# Nanobody substitutions against a PqqD family protein

The target was an HPr-rel-A system PqqD family protein from Pseudomonadota.

Target sequence: MHRYRAAPAATLRIEPLDSLTLIYHRTSGITHVVDSPVPELIAALDNQTLTLDEALAALAAAHDLIDPDRAALAARLGELTQAGLVEQV

Starting nanobody, numbered sequentially along the chain: QVQLVETGGGLVQPGGSLRLSCTASGFTGVDDSSNWVRQAPGKGLEWLSSINWDGDRITYADSVKGRFTISRDNAKNTLYLQMNSLQPDDTAVYFCARRVRIGPSLSRLYWGQGTQVTVSS

Predicted structure:
């Protein structure tokens, strides 16, 4: 149904700050602070297009993330799309 | 529009003190935290200290604990960092930053332009 892809890697600057991750979006000039599993999700969507269920499977398999709730992930994809960090294809 | 302006940086001898200020404008609400962060020449960002809006939850990085003191004056919309016992490895650009939650898993971070602190004989 809906497919998702991370914003082009050239448009993102990702920096650690202790336990948090900063994402600077060069296109908008906005800095966001994100927590797990957002950095992992963006990495899974880098240079590829996934459905919600494919993204759930990728996170569960690769990162051993606690209880990846389908509804919670859908909400996070919505927030990231609204912020311009993810694209809905 | 939100603006953060740091002041109070400068050149100081080892063992000296400086007080940094960060005045915010354009904020109409409560932040989740106000923070001091520094970046030494050629290095990454280092978080130093955080304070919540009410001022009753304060944390420090181990590298500055006991030497630096964060405080805020909400009436003046100003954040402070008192830095004592400064050493050459405290030389950096110091930034204030305000973290504001914009979603369950997403915060926006507002930065100042930074103020240079140089500790040298």
């Amino acid at each position: 149904m809906h497919r998702y892809r991370a914003a082009p890697a050239a448009t993102l600057r990702i920096e650690p700050l202790d336990s948090l991750t900063l994402i600077y979006h060069r296109t908008s000039g906005i800095t966001h602070v994100v927590d797990s599993p957002v950095p992992e999700l963006i990495a899974a969507l880098d240079n590829q297009t996934l459905t919600l269920d494919e993204a759930l499977a990728a996170l569960a398999a690769a990162h051993d993330l606690i209880d990846p709730d389908r509804a919670a992930l859908a909400a996070r994809l919505g927030e990231l799309t609204q912020a311009g960090l993810v694209e809905q294809v | 529009q939100v603006q953060l302006v740091e002041t109070g940086g400068g050149l100081v001898q080892p063992g000296g003190s400086l007080r940094l200020s960060c005045t915010a404008s354009g904020f109409t609400g409560v932040d989740d935290s106000s923070n001091w962060v520094r970046q030494a020449p050629g290095k990454g960002l280092e978080w130093l200290s955080s304070i919540n809006w009410d001022g009753d939850r304060i944390t420090y990085a181990d590298s500055v604990k006991g030497r630096f003191t964060i405080s805020r004056d909400n009436a003046k919309n100003t954040l402070y960092l008192q830095m004592n016992s400064l050493q050459p490895d405290d030389t950096a650009v110091y930034f204030c930053a305000r973290r504001v939650r914009i979603g369950p898993s997403l915060s926006r971070l507002y930065w100042g332009q930074g103020t240079q602190v140089t500790v040298s004989s």

All structures and binding outcomes described here were predicted by computation, not measured.

## Step 1: L106V, S107G, L109I

The L106V/S107G/L109I variant's predicted affinity sank far below that of the starting design, which remained the current lead. In the binder's CDR3 loop, L106 had rested on target H32, S107 had paired backbones with target V33, and L109 had packed against target L22, T31 and V33. The variant had no reliable pose, so the loss could not be traced to one substitution.

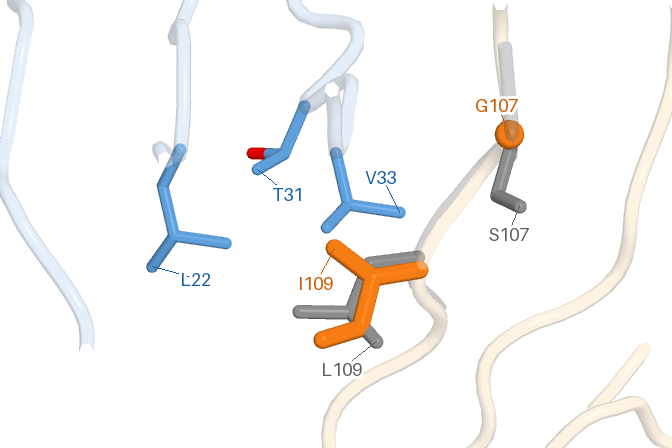
L109I and S107G near target L22, T31 and V33, with old side chains gray, new ones orange and target residues blue. Here and below, any dashes link polar atoms that lie close in one sampled model; the text follows the consensus of the predictions, so the two can differ.

## Step 2: S105D, L109N

In modelled binding, S105D with L109N made the binder far inferior to the current lead. Binder S105 had touched target R76 and hydrogen-bonded to E79. No dependable complex emerged, but aspartate might have been repelled by E79, and polar asparagine plausibly suited target L22 and V33 less than leucine did.

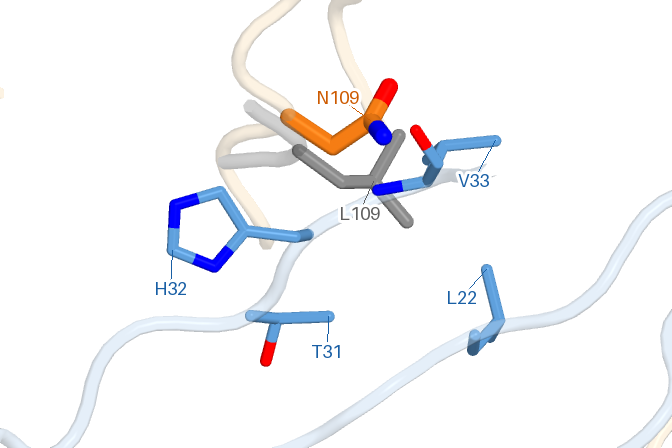
L109N, overlaid on the earlier pose, near target L22, T31, H32 and V33.

## Step 3: P104H, L106Q, L109W

Here P104H, L106Q and L109W sharply lowered predicted binding. Binder P104 had only grazed target E79, whereas the leucines had lain against the target's strands. The new contacts were uncertain. Glutamine gave up hydrophobic surface, and tryptophan may have been too bulky for its site.

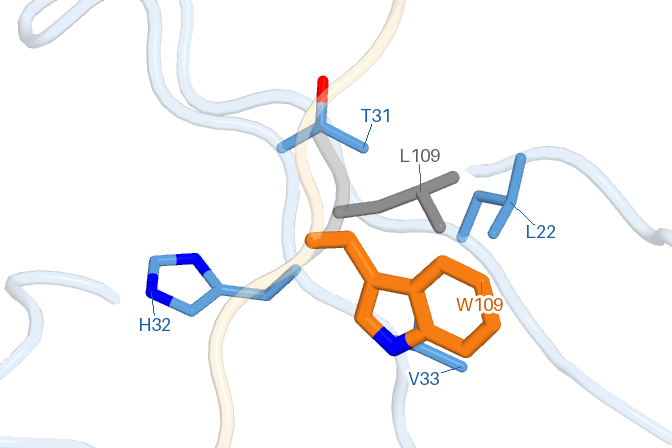
L109W, overlaid on the earlier pose, near target L22, T31, H32 and V33.

## Step 4: I102L, L109N

The I102L/L109N variant's computed affinity fell far below the current lead's, and it could not be placed reliably. Binder I102 had only brushed target H32, and its replacement was conservative. The loss of L109's hydrophobic packing was therefore the likelier cause, though it was not isolated.

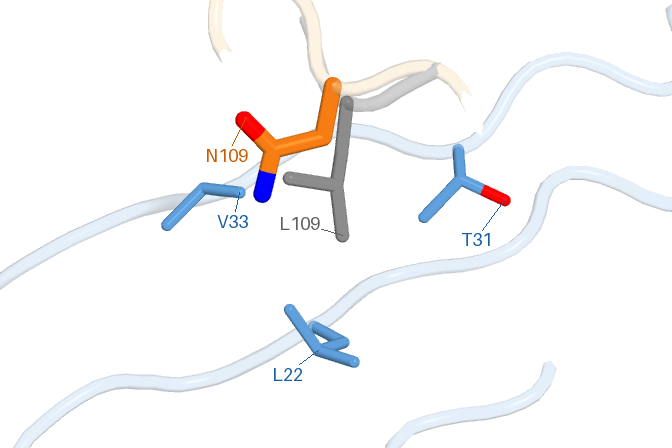
L109N, superimposed on the earlier pose, beside target L22, T31 and V33.

## Step 5: S107R, L109F

S107R with L109F was predicted to leave the binder much weaker than the current lead. Binder S107 and L109 had formed backbone hydrogen bonds with target V33 and T31, respectively. Larger side chains might have hindered that close approach, although no trustworthy pose was available to show it.

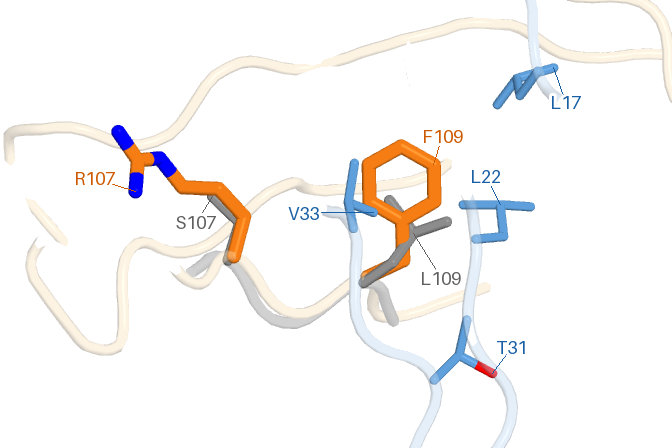
L109F and S107R near target L17, L22, T31 and V33.

## Step 6: P104Y, S105Y, L106A

Here P104Y, S105Y and L106A greatly reduced expected binding and left the pose unresolved. Binder P104 and S105 had sat by target E79, and L106 against target H32. Alanine may have been too short to cover H32, or removing proline may have loosened the loop. Keeping L109 was not sufficient.

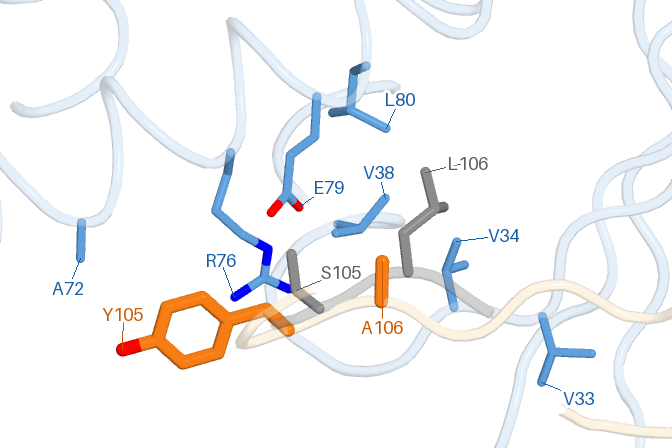
S105Y and L106A among target residues including V33, V34, R76 and E79.

## Step 7: R108N, L109N

The R108N/L109N variant's predicted affinity dropped far beneath the current lead's. Binder R108 had lain against target I30, next to L109's site. No convincing pose remained, perhaps because short, polar asparagines could replace neither arginine's long aliphatic stem nor leucine's nonpolar tip.

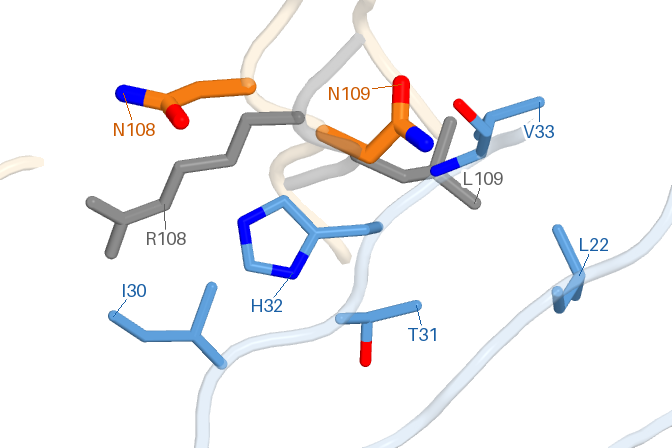
L109N and R108N, overlaid on the earlier pose, near target L22, I30, T31 and V33.

## Step 8: P104H, L109N

In computed binding, P104H with L109N made the binder far poorer than the current lead. Binder P104's light touch on target E79 and L109's strand contacts gave way to an uncertain arrangement. L109N had now fared badly with several different partners, which pointed toward the asparagine.

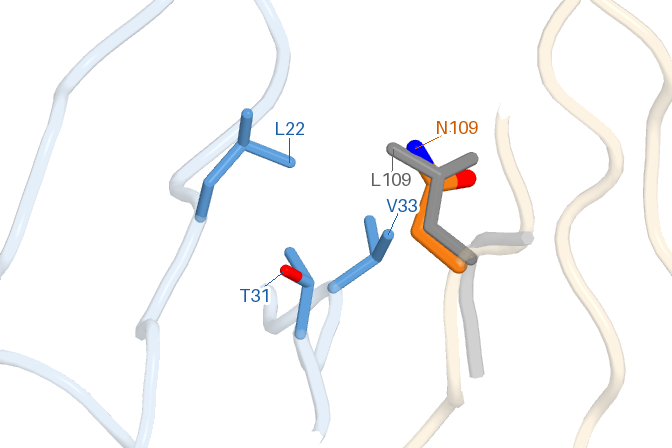
L109N beside target L22, T31 and V33.

## Step 9: R99A, L109T

Here R99A and L109T cut predicted binding steeply, leaving no well-defined complex. Binder R99 had made only glancing contact with target L20 and V33. Threonine generally suits strands, but it probably offered target L22 and V33 less nonpolar surface than L109 had.

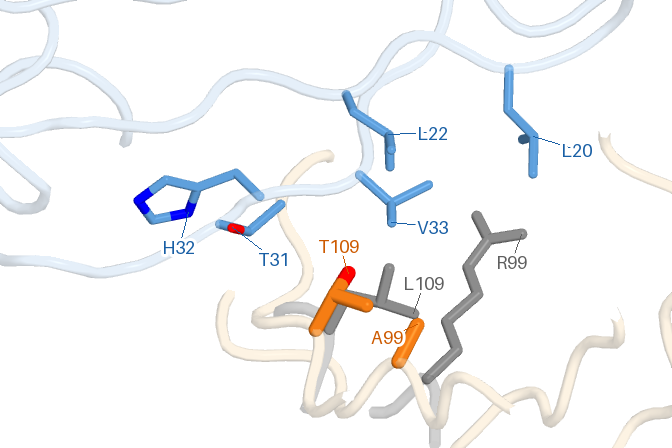
L109T and R99A near target L20, L22, T31 and V33.

## Step 10: L106V, L109D

The L106V/L109D variant's modelled affinity sank far below the current lead's, which was still the starting design. Its placement was unreliable. Valine shortened the side chain that had met target H32, and aspartate would likely have been costly to bury against target L22 and V33.

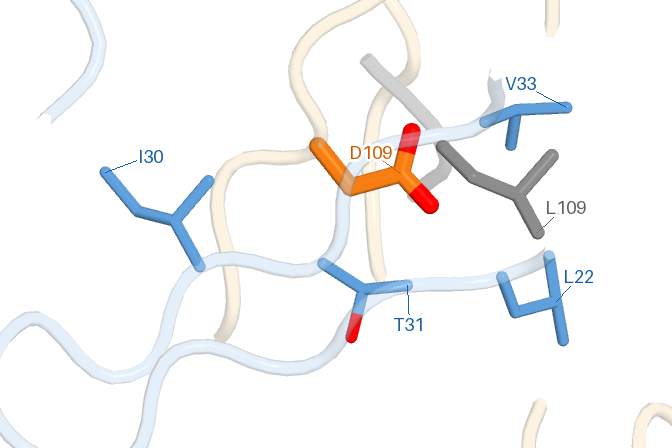
L109D near target L22, I30, T31 and V33.

## Step 11: G103F, S105Y

In predicted binding, G103F with S105Y made the binder superior to the current lead, and both were carried forward. Binder G103 had scarcely reached target E79, while F103 packed against E79 and Q82. Binder Y105 lost serine's hydrogen bond to E79 but kept target R76, spread over the target's D35, S36 and P37 loop, and paired backbones with D35.

Elsewhere, binder R99 settled against target V33, and R99 and R101 formed salt bridges with target D35. The aromatic rings apparently extended the interface from the strand onto the neighboring loop and helix. S105Y had also appeared in step 6, so it did not guarantee a gain by itself.

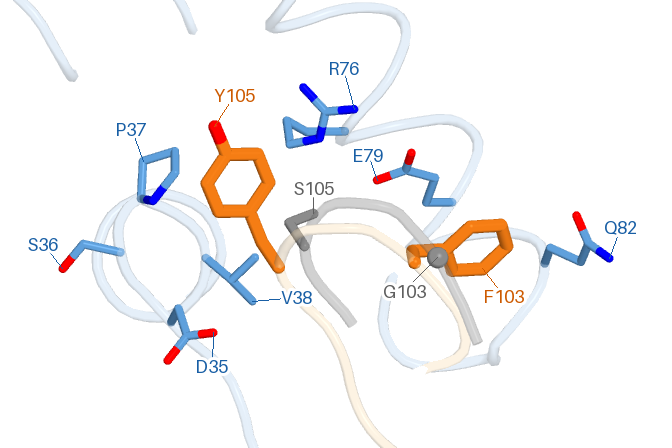
S105Y and G103F near target D35, S36, P37, R76, E79 and Q82.

## Step 12: S33T, S34D, W53Y

Here S33T and S34D in the binder's CDR1, with W53Y in CDR2, raised predicted binding, and the variant became the current lead. None of these positions touched the target steadily before or after. Binder W47 gained contact with target D18, while binder R101 lost its salt bridge to target D35. These contacts did not clearly explain the gain.

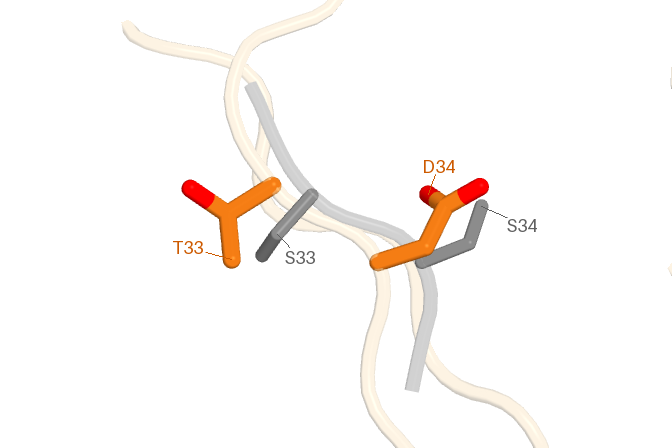
Binder substitutions S33T and S34D, with no target residue close enough to draw.

## Step 13: D56T, R99I

The D56T/R99I variant's computed affinity rose above the current lead's, and both substitutions were kept. Binder position 56, in CDR2, had no stable target contact in either form. Binder I99 still packed against target V33 but gave up the salt bridge to D35. A compact hydrophobic side chain may have suited that spot better than a flexible, charged one, although D56T could also have contributed.

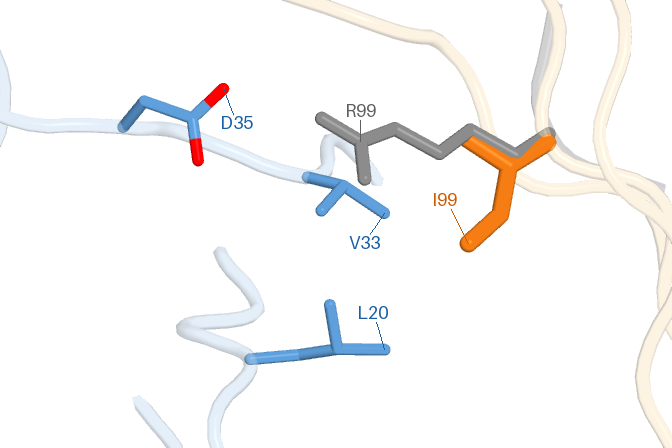
R99I near target L20, V33 and D35.

## Step 14: F103H, L109S

In modelled binding, F103H with L109S left the binder far inferior to the current lead. Binder H103 retained target E79 but lost Q82. Binder S109 kept the backbone pairing with target T31 and added a hydrogen bond to that backbone, yet lost leucine's packing against T31 and V33. The added bond apparently could not make up for the lost packing.

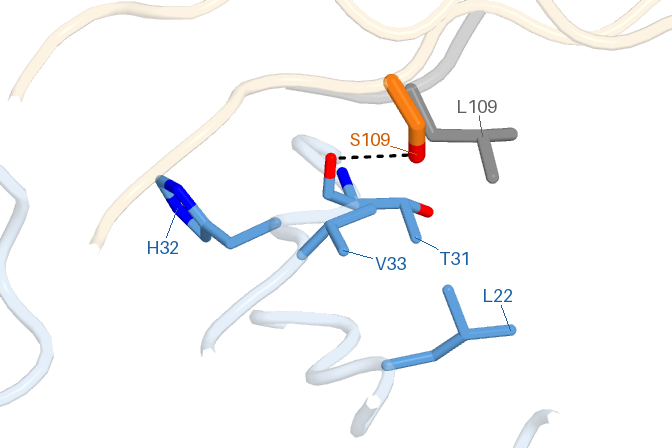
L109S beside target L22, T31, H32 and V33.

## Step 15: I99P, Y105D

Here I99P and Y105D lowered predicted binding relative to the current lead. Binder P99 only skimmed target V33. Binder D105 lost tyrosine's contacts with target D35, P37 and R76 and lay against E79, where it made a backbone hydrogen bond but brought like charges together. Lost packing and repulsion plausibly outweighed a regained contact between binder W111 and target L22.

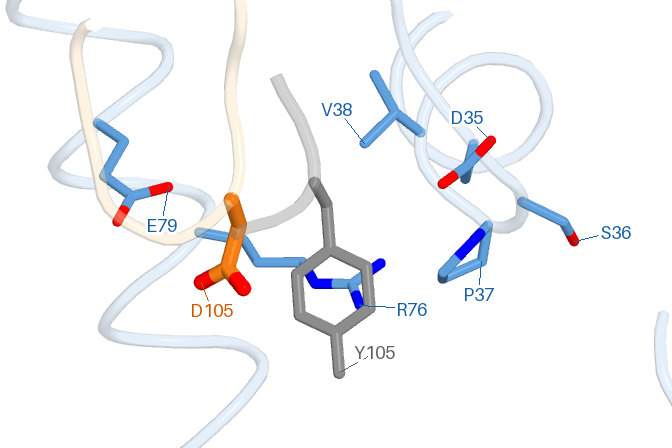
Y105D near target D35, P37, R76 and E79.

## Step 16: I99L, S107D

The I99L/S107D variant's expected affinity fell far below the current lead's. Binder L99 still packed against target V33, and D107 kept the backbone bond to it. Binder W111 gained target L22, while binder W47 lost target D18. These modest shifts did not explain so large a drop, though placing a charge near hydrophobic V33 may have been costly.

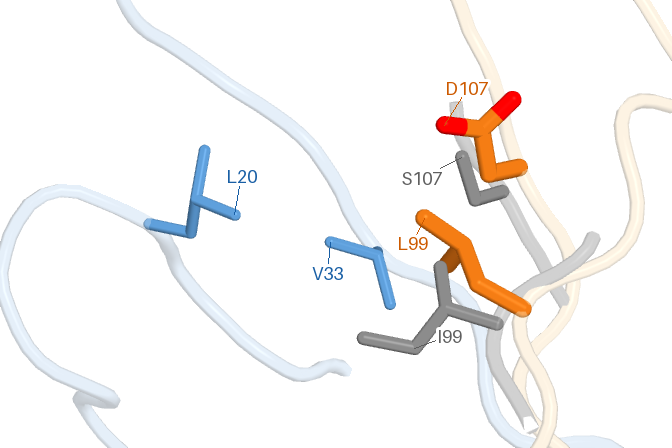
S107D and I99L near target L20 and V33.

## Step 17: F103L, L106P

F103L with L106P was predicted to make the binder much worse than the current lead. Binder L103 lost target Q82 and hardly reached E79, while P106 kept target H32 and added E79 and A83. Binder Y105 traded target R76 for Q82 and A83, and binder W111 met target L22. Despite the new contacts, losing the aromatic ring or constraining the loop with proline may have spoiled the fit.

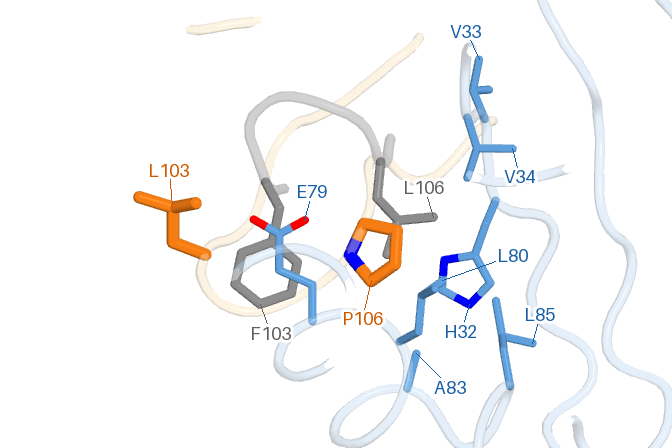
L106P and F103L among target residues including H32, E79 and A83.

## The final design and what the target favored

The best design came from step 13 and was predicted to bind far better than the start, with a confidently modelled interface. It carried S33T, S34D, W53Y, D56T, R99I, G103F and S105Y.

Final sequence: QVQLVETGGGLVQPGGSLRLSCTASGFTGVDDTDNWVRQAPGKGLEWLSSINYDGTRITYADSVKGRFTISRDNAKNTLYLQMNSLQPDDTAVYFCARIVRIFPYLSRLYWGQGTQVTVSS

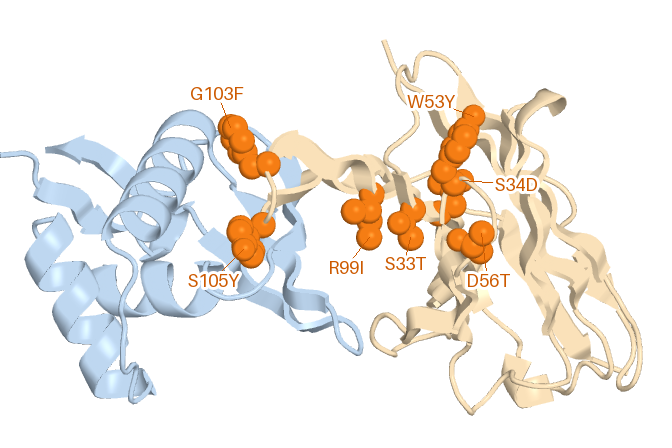
The whole final complex, with the target pale blue, the binder pale orange and side chains that differ from the start as orange spheres.

The predictions favored a CDR3 running along the target's strand, with binder S107 and L109 pairing backbones with target V33 and T31. Nonpolar packing surrounded this pairing: binder L109 on target T31 and V33, I99 on V33, L106 on H32, and the long R108 side chain on I30. In the binder's framework, V37 and W47 covered target L17, and W47 also reached D18.

Beyond the strand, the predictions favored large aromatics, introduced as a pair: binder F103 against target E79 and Q82, and Y105 against D35, P37 and R76. They disfavored every variant that replaced leucine at binder position 106 or 109, serine at 107 or phenylalanine at 103, as well as those placing aspartate at 105, near target E79. Because substitutions always came in groups, these preferences remained inferences. Overall, the predictions favored preserving the strand pairing and its leucines, adding aromatic packing beside it, and keeping acidic side chains away from binder positions 105, 107 and 109.